# A minibinder against a mycobacterial polyketide cyclase

Our starting design is a 69-residue minibinder that lays two helices against a polyketide cyclase from Mycobacteriaceae. The structures and effects on binding are a prediction model's presumably sensible guesses, and none has been measured.

Target sequence: MPQVTISKDVPANPHTLWGVLSNFADVGWIPVAGQVDVHGEGVGMRRAIHGNGATPVVETLTSIDHTRMQLGYSISDNPLPVSRFEALVTVGGSDTGGSTLTWLVDYDPSGSTEADAAAARDAIEAVYEMMAGWLADAASAKGSP

Starting binder: NSSSAADRASEAFAVFIALLRLLVRLYREKGMTKKEFREAMEIVMELVEEFREDGLTIEEVKEKLEEKV

A model of the two together, with the target as the first chain:
């Protein structure tokens, strides 16, 4: 059961960042997101990001803890080369006064070779490093409560 | 109008997804380093923007990705 941990320090207030992240219905922090449909509320809710002619990317909220600033989600029809994808993201305070974003990603590569495993891991790491930047930018834009 | 704006956003997302899949394939075929792969993700974002602004075809942006990586 492969896992990867992505952890980035970002220059955003932790509660502001958690506000962006925990509003699961709002994907405005994703600059490439297409039209989004949201189904349900709370744990079990889904957000579906549509591409023209492609199967939508569907993300399901599997857990949320506002005290720990932690949420879990799974992705079906993941564009990354994975057959199973579950993530747990945690916002923590940073020594520098900003935040630490940490994803623990539990996944299966969609192929069985070592090259398939490397591609899945490296794609997850690259995409999630980029996502950390997107979240930081969104939180900085909203940093004046 | 609003459906046209939604169509353009969905096209850009589809292009992003297509380029991401192509990059993964090139990574396996060309033996990129992890650093090269991360740099190529920045190129993917640039190409999505060029697609949005310049009316390039998906084939043109795929060719540009292959040239740059």
């Amino acid at each position: 059961m492969p896992q990867v941990t992505i952890s980035k320090d970002v220059p955003a207030n932790p509660h502001t960042l958690w506000g962006v992240l925990s509003n699961f219905a709002d994907v405005g922090w994703i600059p490439v997101a297409g039209q989004v449909d949201v189904h349900g509320e709370g744990v079990g809710m889904r957000r579906a990001i549509h591409g023209n002619g492609a199967t939508p990317v569907v993300e399901t909220l599997t857990s949320i803890d506002h005290t720990r600033m932690q949420l879990g989600y799974s992705i079906s029809d993941n564009p990354l080369p994975v057959s199973r994808f579950e993530a747990l993201v945690t916002v923590g305070g940073s020594d520098t006064g900003g935040s630490t974003l940490t994803w623990l990603v539990d996944y299966d590569p969609s192929g069985s070779t070592e090259a398939d495993a490397a591609a899945a891991r490296d794609a997850i790491e690259a995409v999630y490093e980029m996502m950390a930047g997107w979240l930081a930018d969104a939180a900085s834009a909203k940093g004046s409560p | 109008n609003s459906s046209s704006a939604a169509d353009r956003a969905s096209e850009a997302f589809a292009v992003f997804i297509a380029l991401l899949r192509l990059l993964v394939r090139l990574y396996r075929e060309k033996g990129m380093t992890k650093k090269e792969f991360r740099e190529a993700m920045e190129i993917v974002m640039e190409l999505v923007e060029e697609f949005r602004e310049d009316g390039l075809t998906i084939e043109e942006v795929k060719e540009k990705l292959e040239e740059k990586v």

On the binder's first helix, F13 sits among the target's V32, I49, H50, G51 and V57, while I17, L20 and V24 follow the target loop from P79 to P81. Further along, Y27 and R28 reach the target's D122 and D116. The second helix sets F37, M41 and M45 against a target helix running through A123, A126, M130 and W134, and its K34 and R38 pair with acidic side chains there. Each new design is made from the running best and compared with it.

1. We begin with I to R at position 17 and Y to E at position 27. I17 rests on the target's P79, and Y27 lies against the target's A119 and D122, hydrogen bonding to the latter. Predicted binding is far weaker, and the starting design stays. The binder cannot be placed reliably, so we can only infer why: a charge may suit the proline poorly, and glutamate may repel D122.

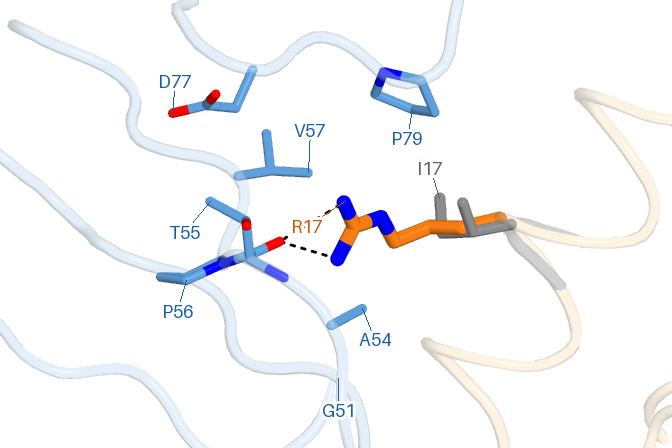
I to R at position 17 near the target's V57, D77 and P79, with the old side chain gray, the new one orange and target residues blue. The close-ups each come from a single predicted structure, whose polar contacts are dashed; the text follows the consensus of the predictions, so the two can differ.

2. Next is R to K at position 28, where arginine forms a salt bridge with the target's D116 and touches its A119. This is predicted to strengthen binding, and the design becomes the running best. Lysine keeps the same charge and the same partners, so the contacts do not explain the gain.

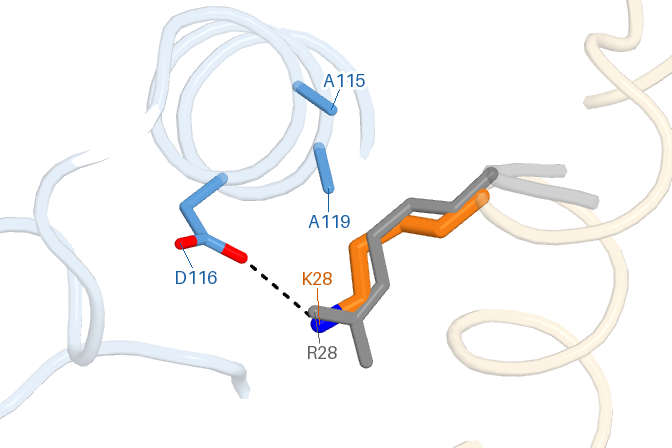
R to K at position 28, with the target's A115, D116 and A119.

3. Now take K to R at position 34 and F to K at position 37. K34 pairs with the target's D122 and E125, close to its like-charged R121, and F37 covers the target's D122, A123 and A126. The pair is predicted to impair binding severely and is dropped. R34 only grazes E125, K37 bridges to D122 but leaves both alanines, and the binder's Y27 loses its hydrogen bond. The new salt bridge probably cannot repay those losses.

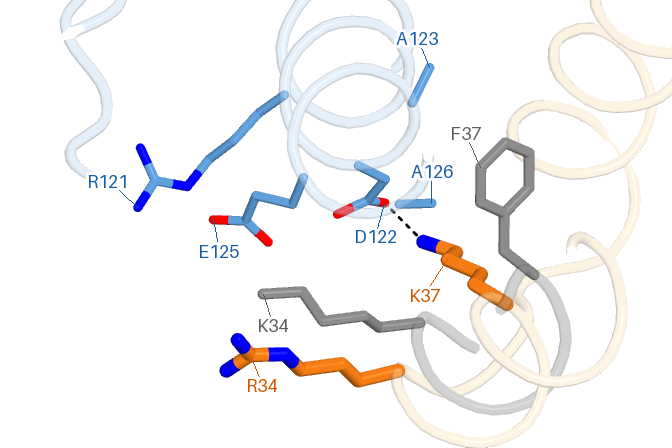
F to K at position 37 and K to R at position 34, beside the target's D122, E125 and A126.

4. This design has K to F at position 28 and K to Y at position 34, replacing the lysines that pair with the target's D116, D122 and E125. It is predicted to bind more weakly, so both lysines stay. The binder shifts, bringing F28 to the target's P81 and S110, and Y34 to the target's A115, A118, A119 and D122. New hydrogen bonds form, but the lost salt bridges seem to matter more.

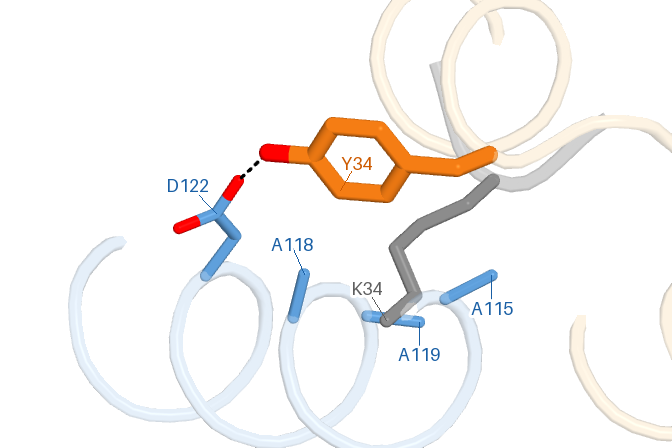
K to Y at position 34 near the target's A115, A118, A119 and D122, with the old binder laid onto the new pose.

5. Consider F to L at position 13, where the ring touches the target's V32, A33, I49, H50, G51 and V57. Predicted binding is essentially unchanged, and the running best keeps F13. Leucine gives up A33 and V57, holds the rest, and gains a backbone hydrogen bond to V32. Apparently this site does not require an aromatic ring.

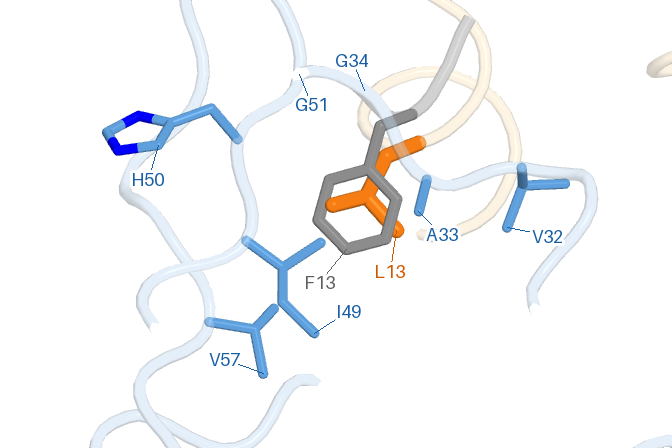
F to L at position 13, among the target's V32, I49, G51 and V57.

6. Here we have F to W at position 37, the residue lying over the target's D122, A123 and A126. The substitution is predicted to weaken binding and is not kept. Tryptophan touches the same residues, so the contacts offer no explanation, though its larger ring may fit less comfortably against the helix.

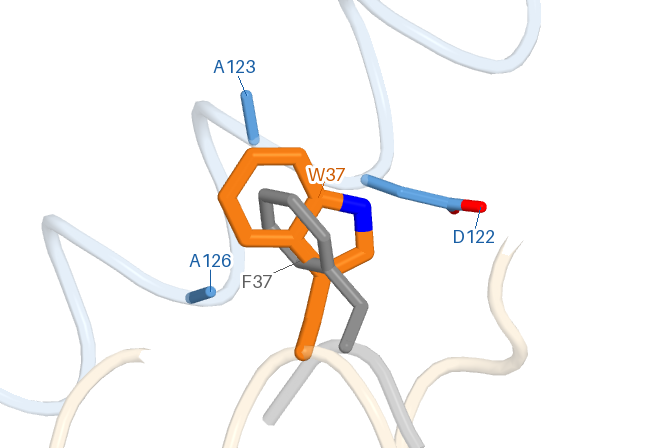
F to W at position 37, with the target's D122, A123 and A126.

7. We turn to F to I at position 13, again replacing the ring that spans the target's V32, I49 and their neighbors. Predicted binding is weaker, and F13 remains. Isoleucine makes the same backbone hydrogen bond as leucine but nestles against V32 alone. Branching next to the backbone probably keeps it from reaching across to I49 and G51.

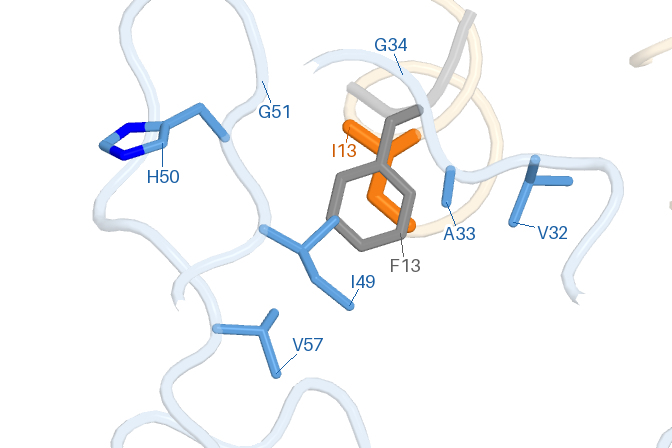
F to I at position 13, among the target's V32, I49, G51 and V57.

8. Next comes A to L at position 6, where alanine just brushes the target's Q35. Predicted binding holds level, and the running best stands. Leucine makes fuller contact with Q35, and the binder's S10 hydrogen bonds to that residue's backbone. Extra contact at this polar edge seems to be worth little.

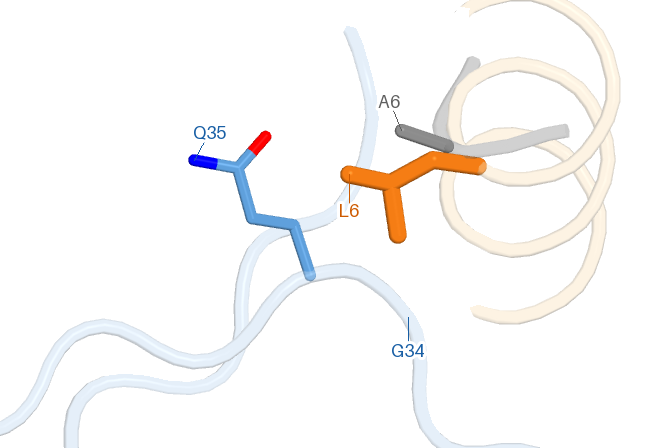
A to L at position 6, beside the target's G34 and Q35.

9. This design combines F to Q at position 16 with R to D at position 38. F16 lies on the target's V32 and M130, while R38 bridges to the target's E125 and E129. It is predicted to bind far more weakly and is set aside. No dependable bound arrangement emerges. Plausibly, glutamine covers the hydrophobic patch poorly and aspartate repels the glutamates, but we cannot separate the two.

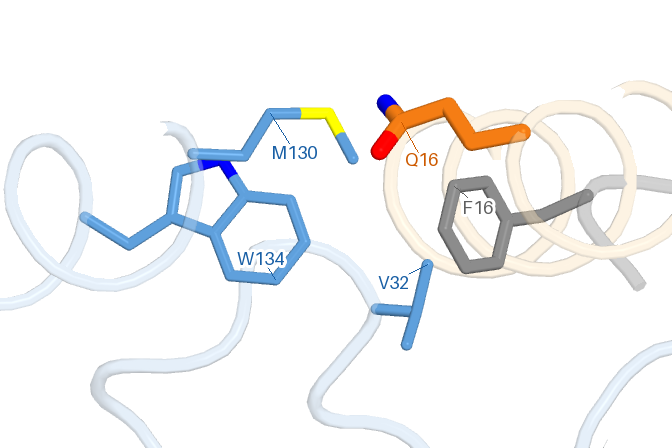
F to Q at position 16, with the target's V32, M130 and W134.

10. Three substitutions come together: E to Q at position 11, A to S at position 12 and V to M at position 24. The old residues respectively touch the target's N52, skim its V32 and rest on its P81. The set is predicted to impair binding, and none is kept. Q11 loosens from N52, S12 still skims V32, and M24 adds the target's A123. These contacts single out no cause.

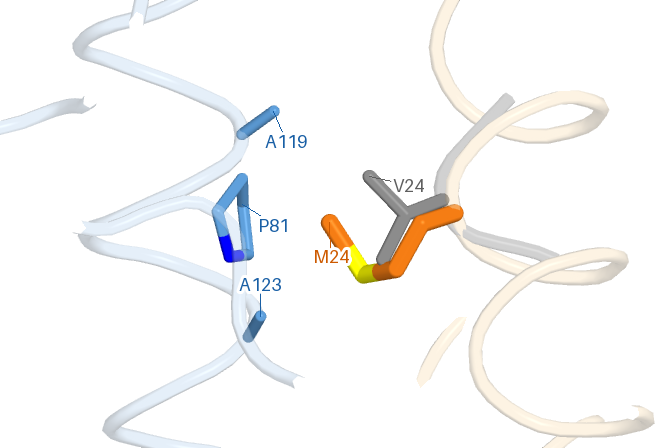
V to M at position 24, near the target's P81, A119 and A123.

11. Now we have K to N at position 34 and M to Y at position 41. K34 pairs with the target's D122 and E125, and M41 leans on the target's M130. Predicted binding is much weaker, leaving the running best as it is. The binder's placement is too uncertain to read contacts from. Asparagine cannot form the salt bridges and tyrosine may crowd the target helix, so either could be responsible.

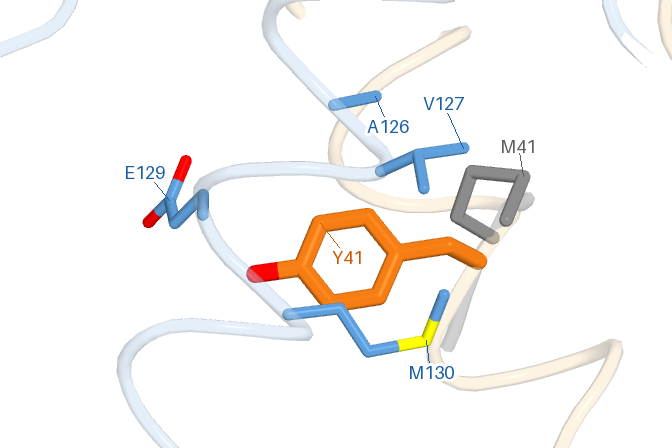
M to Y at position 41, facing the target's A126, V127, E129 and M130.

12. F to L at position 13 returns, alongside V to I at position 24. F13 occupies the site around the target's V32 and I49, and V24 touches the target's P81. Together they are predicted to improve binding, giving a new running best. L13 holds V32, I49 and G51, I24 adds the target's A123, and the binder's R21 and M41 pick up the target's P79 backbone and V127, respectively. Since L13 alone is neutral, I24 probably makes the difference, at least in this pairing. M24 also reaches A123 in design 10, so shape may count beyond mere contact.

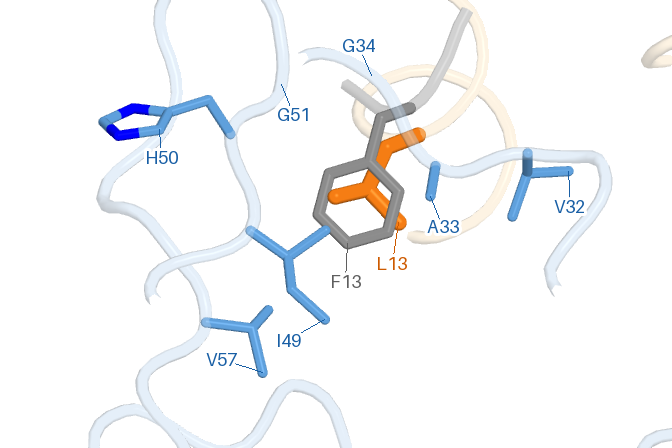
F to L at position 13, with the target's V32, I49, G51 and V57.

13. Next are A to K at position 5, A to G at position 14 and F to L at position 37. A5 has no lasting partner, A14 grazes the target's G51 and N52, and F37 covers the target's D122, A123 and A126. The design is predicted to bind more tightly, and all three carry forward. K5 stays free, G14 forms a backbone hydrogen bond with G51, and L37 keeps D122 and A126, although the binder's E11 and R21 lose their hydrogen bonds. Glycine may let the helix approach the loop more closely, but its share is not isolated.

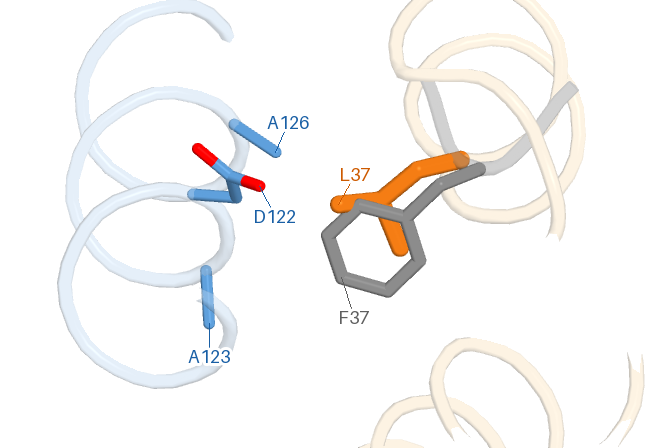
F to L at position 37, against the target's D122, A123 and A126.

14. Take S to D at position 10 with R to V at position 52. S10 lightly meets the target's G51, and the binder's R52 hydrogen bonds to the backbone of the target's P31. Predicted binding is stronger, and this becomes the running best. D10 remains marginal and V52 has no stable contact, so the benefit may be indirect. Elsewhere, the binder's L13 gains the target's N52, its F16 gains the target's W134, and its R21 recovers the bond to the target's P79.

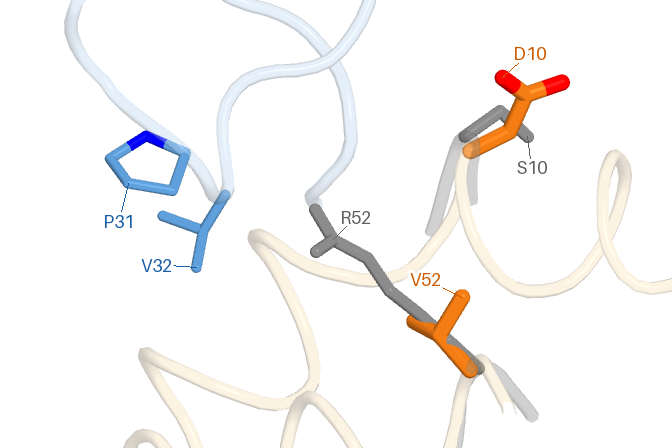
S to D at position 10 and R to V at position 52, with the target's P31 and V32.

15. This design carries D to H at position 10 and R to S at position 21. D10 skims the target's G51, and R21 hydrogen bonds to the backbone of the target's P79. The pair is predicted to weaken binding and is dropped. Both new residues scarcely reach the target. The binder's L13 and I17 lose the target's N52, and its F16 trades the target's W134 for M130. The first helix may be seated less well, since design 13 suggests that the R21 bond itself is dispensable.

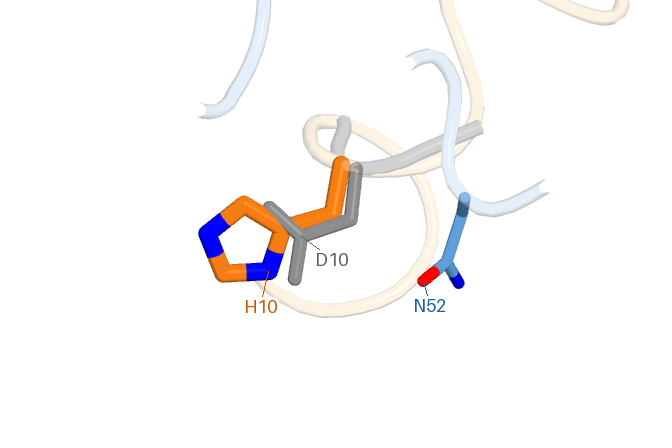
D to H at position 10, near the target's N52.

16. Consider L to P at position 37, where leucine lies against the target's D122 and A126. This is predicted to impair binding greatly, so leucine stays. Proline hardly reaches A126, and the binder's Y27 loses its hold on the target's A119 and D122. Lacking a backbone amide hydrogen, proline probably distorts the second helix and unsettles the first.

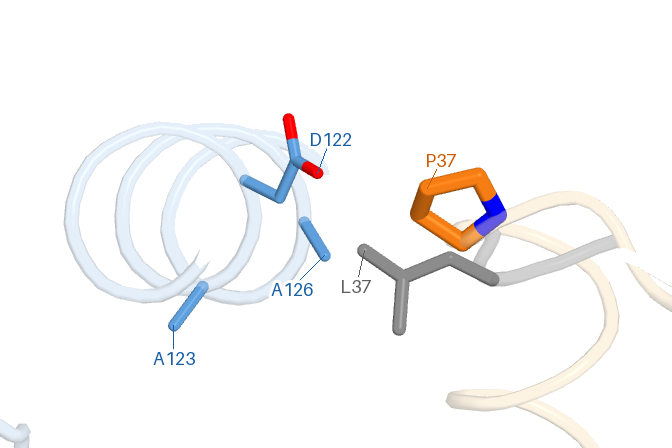
L to P at position 37, with the target's D122, A123 and A126.

17. Here we have L to M at position 13 and R to K at position 38. L13 touches the target's V32, I49, G51 and N52, and R38 bridges to the target's E129. Predicted binding is about the same, and the running best is retained. M13 exchanges N52 for the target's A33, while K38 keeps the salt bridge and adds the target's A126. Each likely preserves the chemistry its site needs.

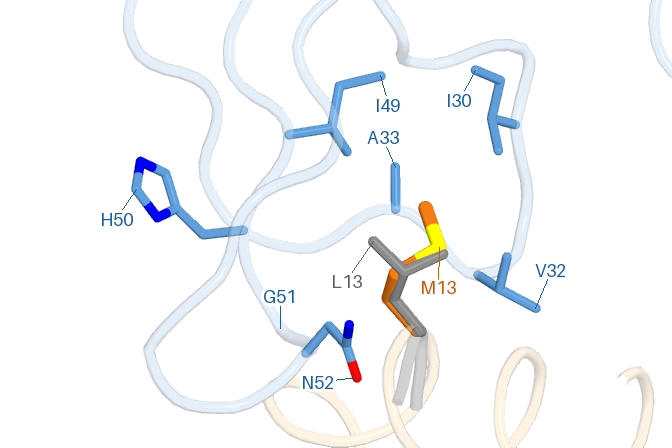
L to M at position 13, among the target's V32, A33, I49, G51 and N52.

The best overall is design 14, which has a confidently modelled interface and is predicted to bind far more tightly than the start. Its new residues are K5, D10, L13, G14, I24, K28, L37 and V52.

Final binder: NSSSKADRADEALGVFIALLRLLIRLYKEKGMTKKELREAMEIVMELVEEFVEDGLTIEEVKEKLEEKV

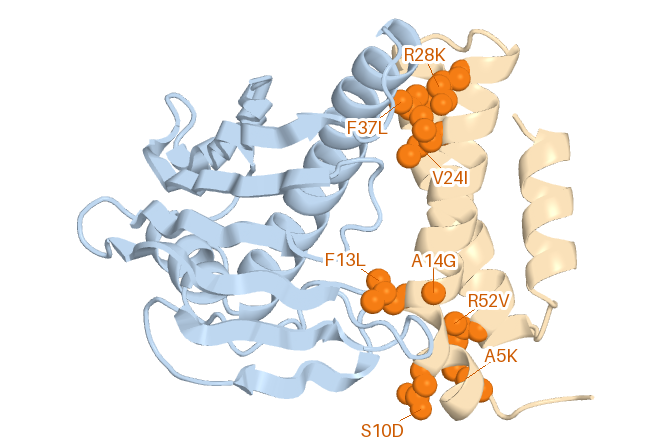
The whole final complex, with the target pale blue, the binder pale orange and side chains that differ from the start as orange spheres.

So what does this target want? The predictions favor a hydrophobic center of well-fitted side chains. Binder position 13 should span the target's V32 and I49, as leucine, phenylalanine and methionine do. Isoleucine appears to suit position 24, between the target's P81 and A123, and leucine or phenylalanine suits position 37. The binder's F16, I17, L20, M41 and M45 complete this surface, though none is tested alone, and glycine at position 14 may help the backbones meet.

Along the target's acidic D116, D122, E125 and E129, the predictions favor lysine at binder positions 28 and 34, either lysine or arginine at 38, and a hydrogen-bonding tyrosine at 27. They argue directly against isoleucine at 13 and tryptophan or proline at 37. Less directly, through combined substitutions, they argue against removing the salt bridges, facing acid with acid, or putting polar side chains into the hydrophobic center.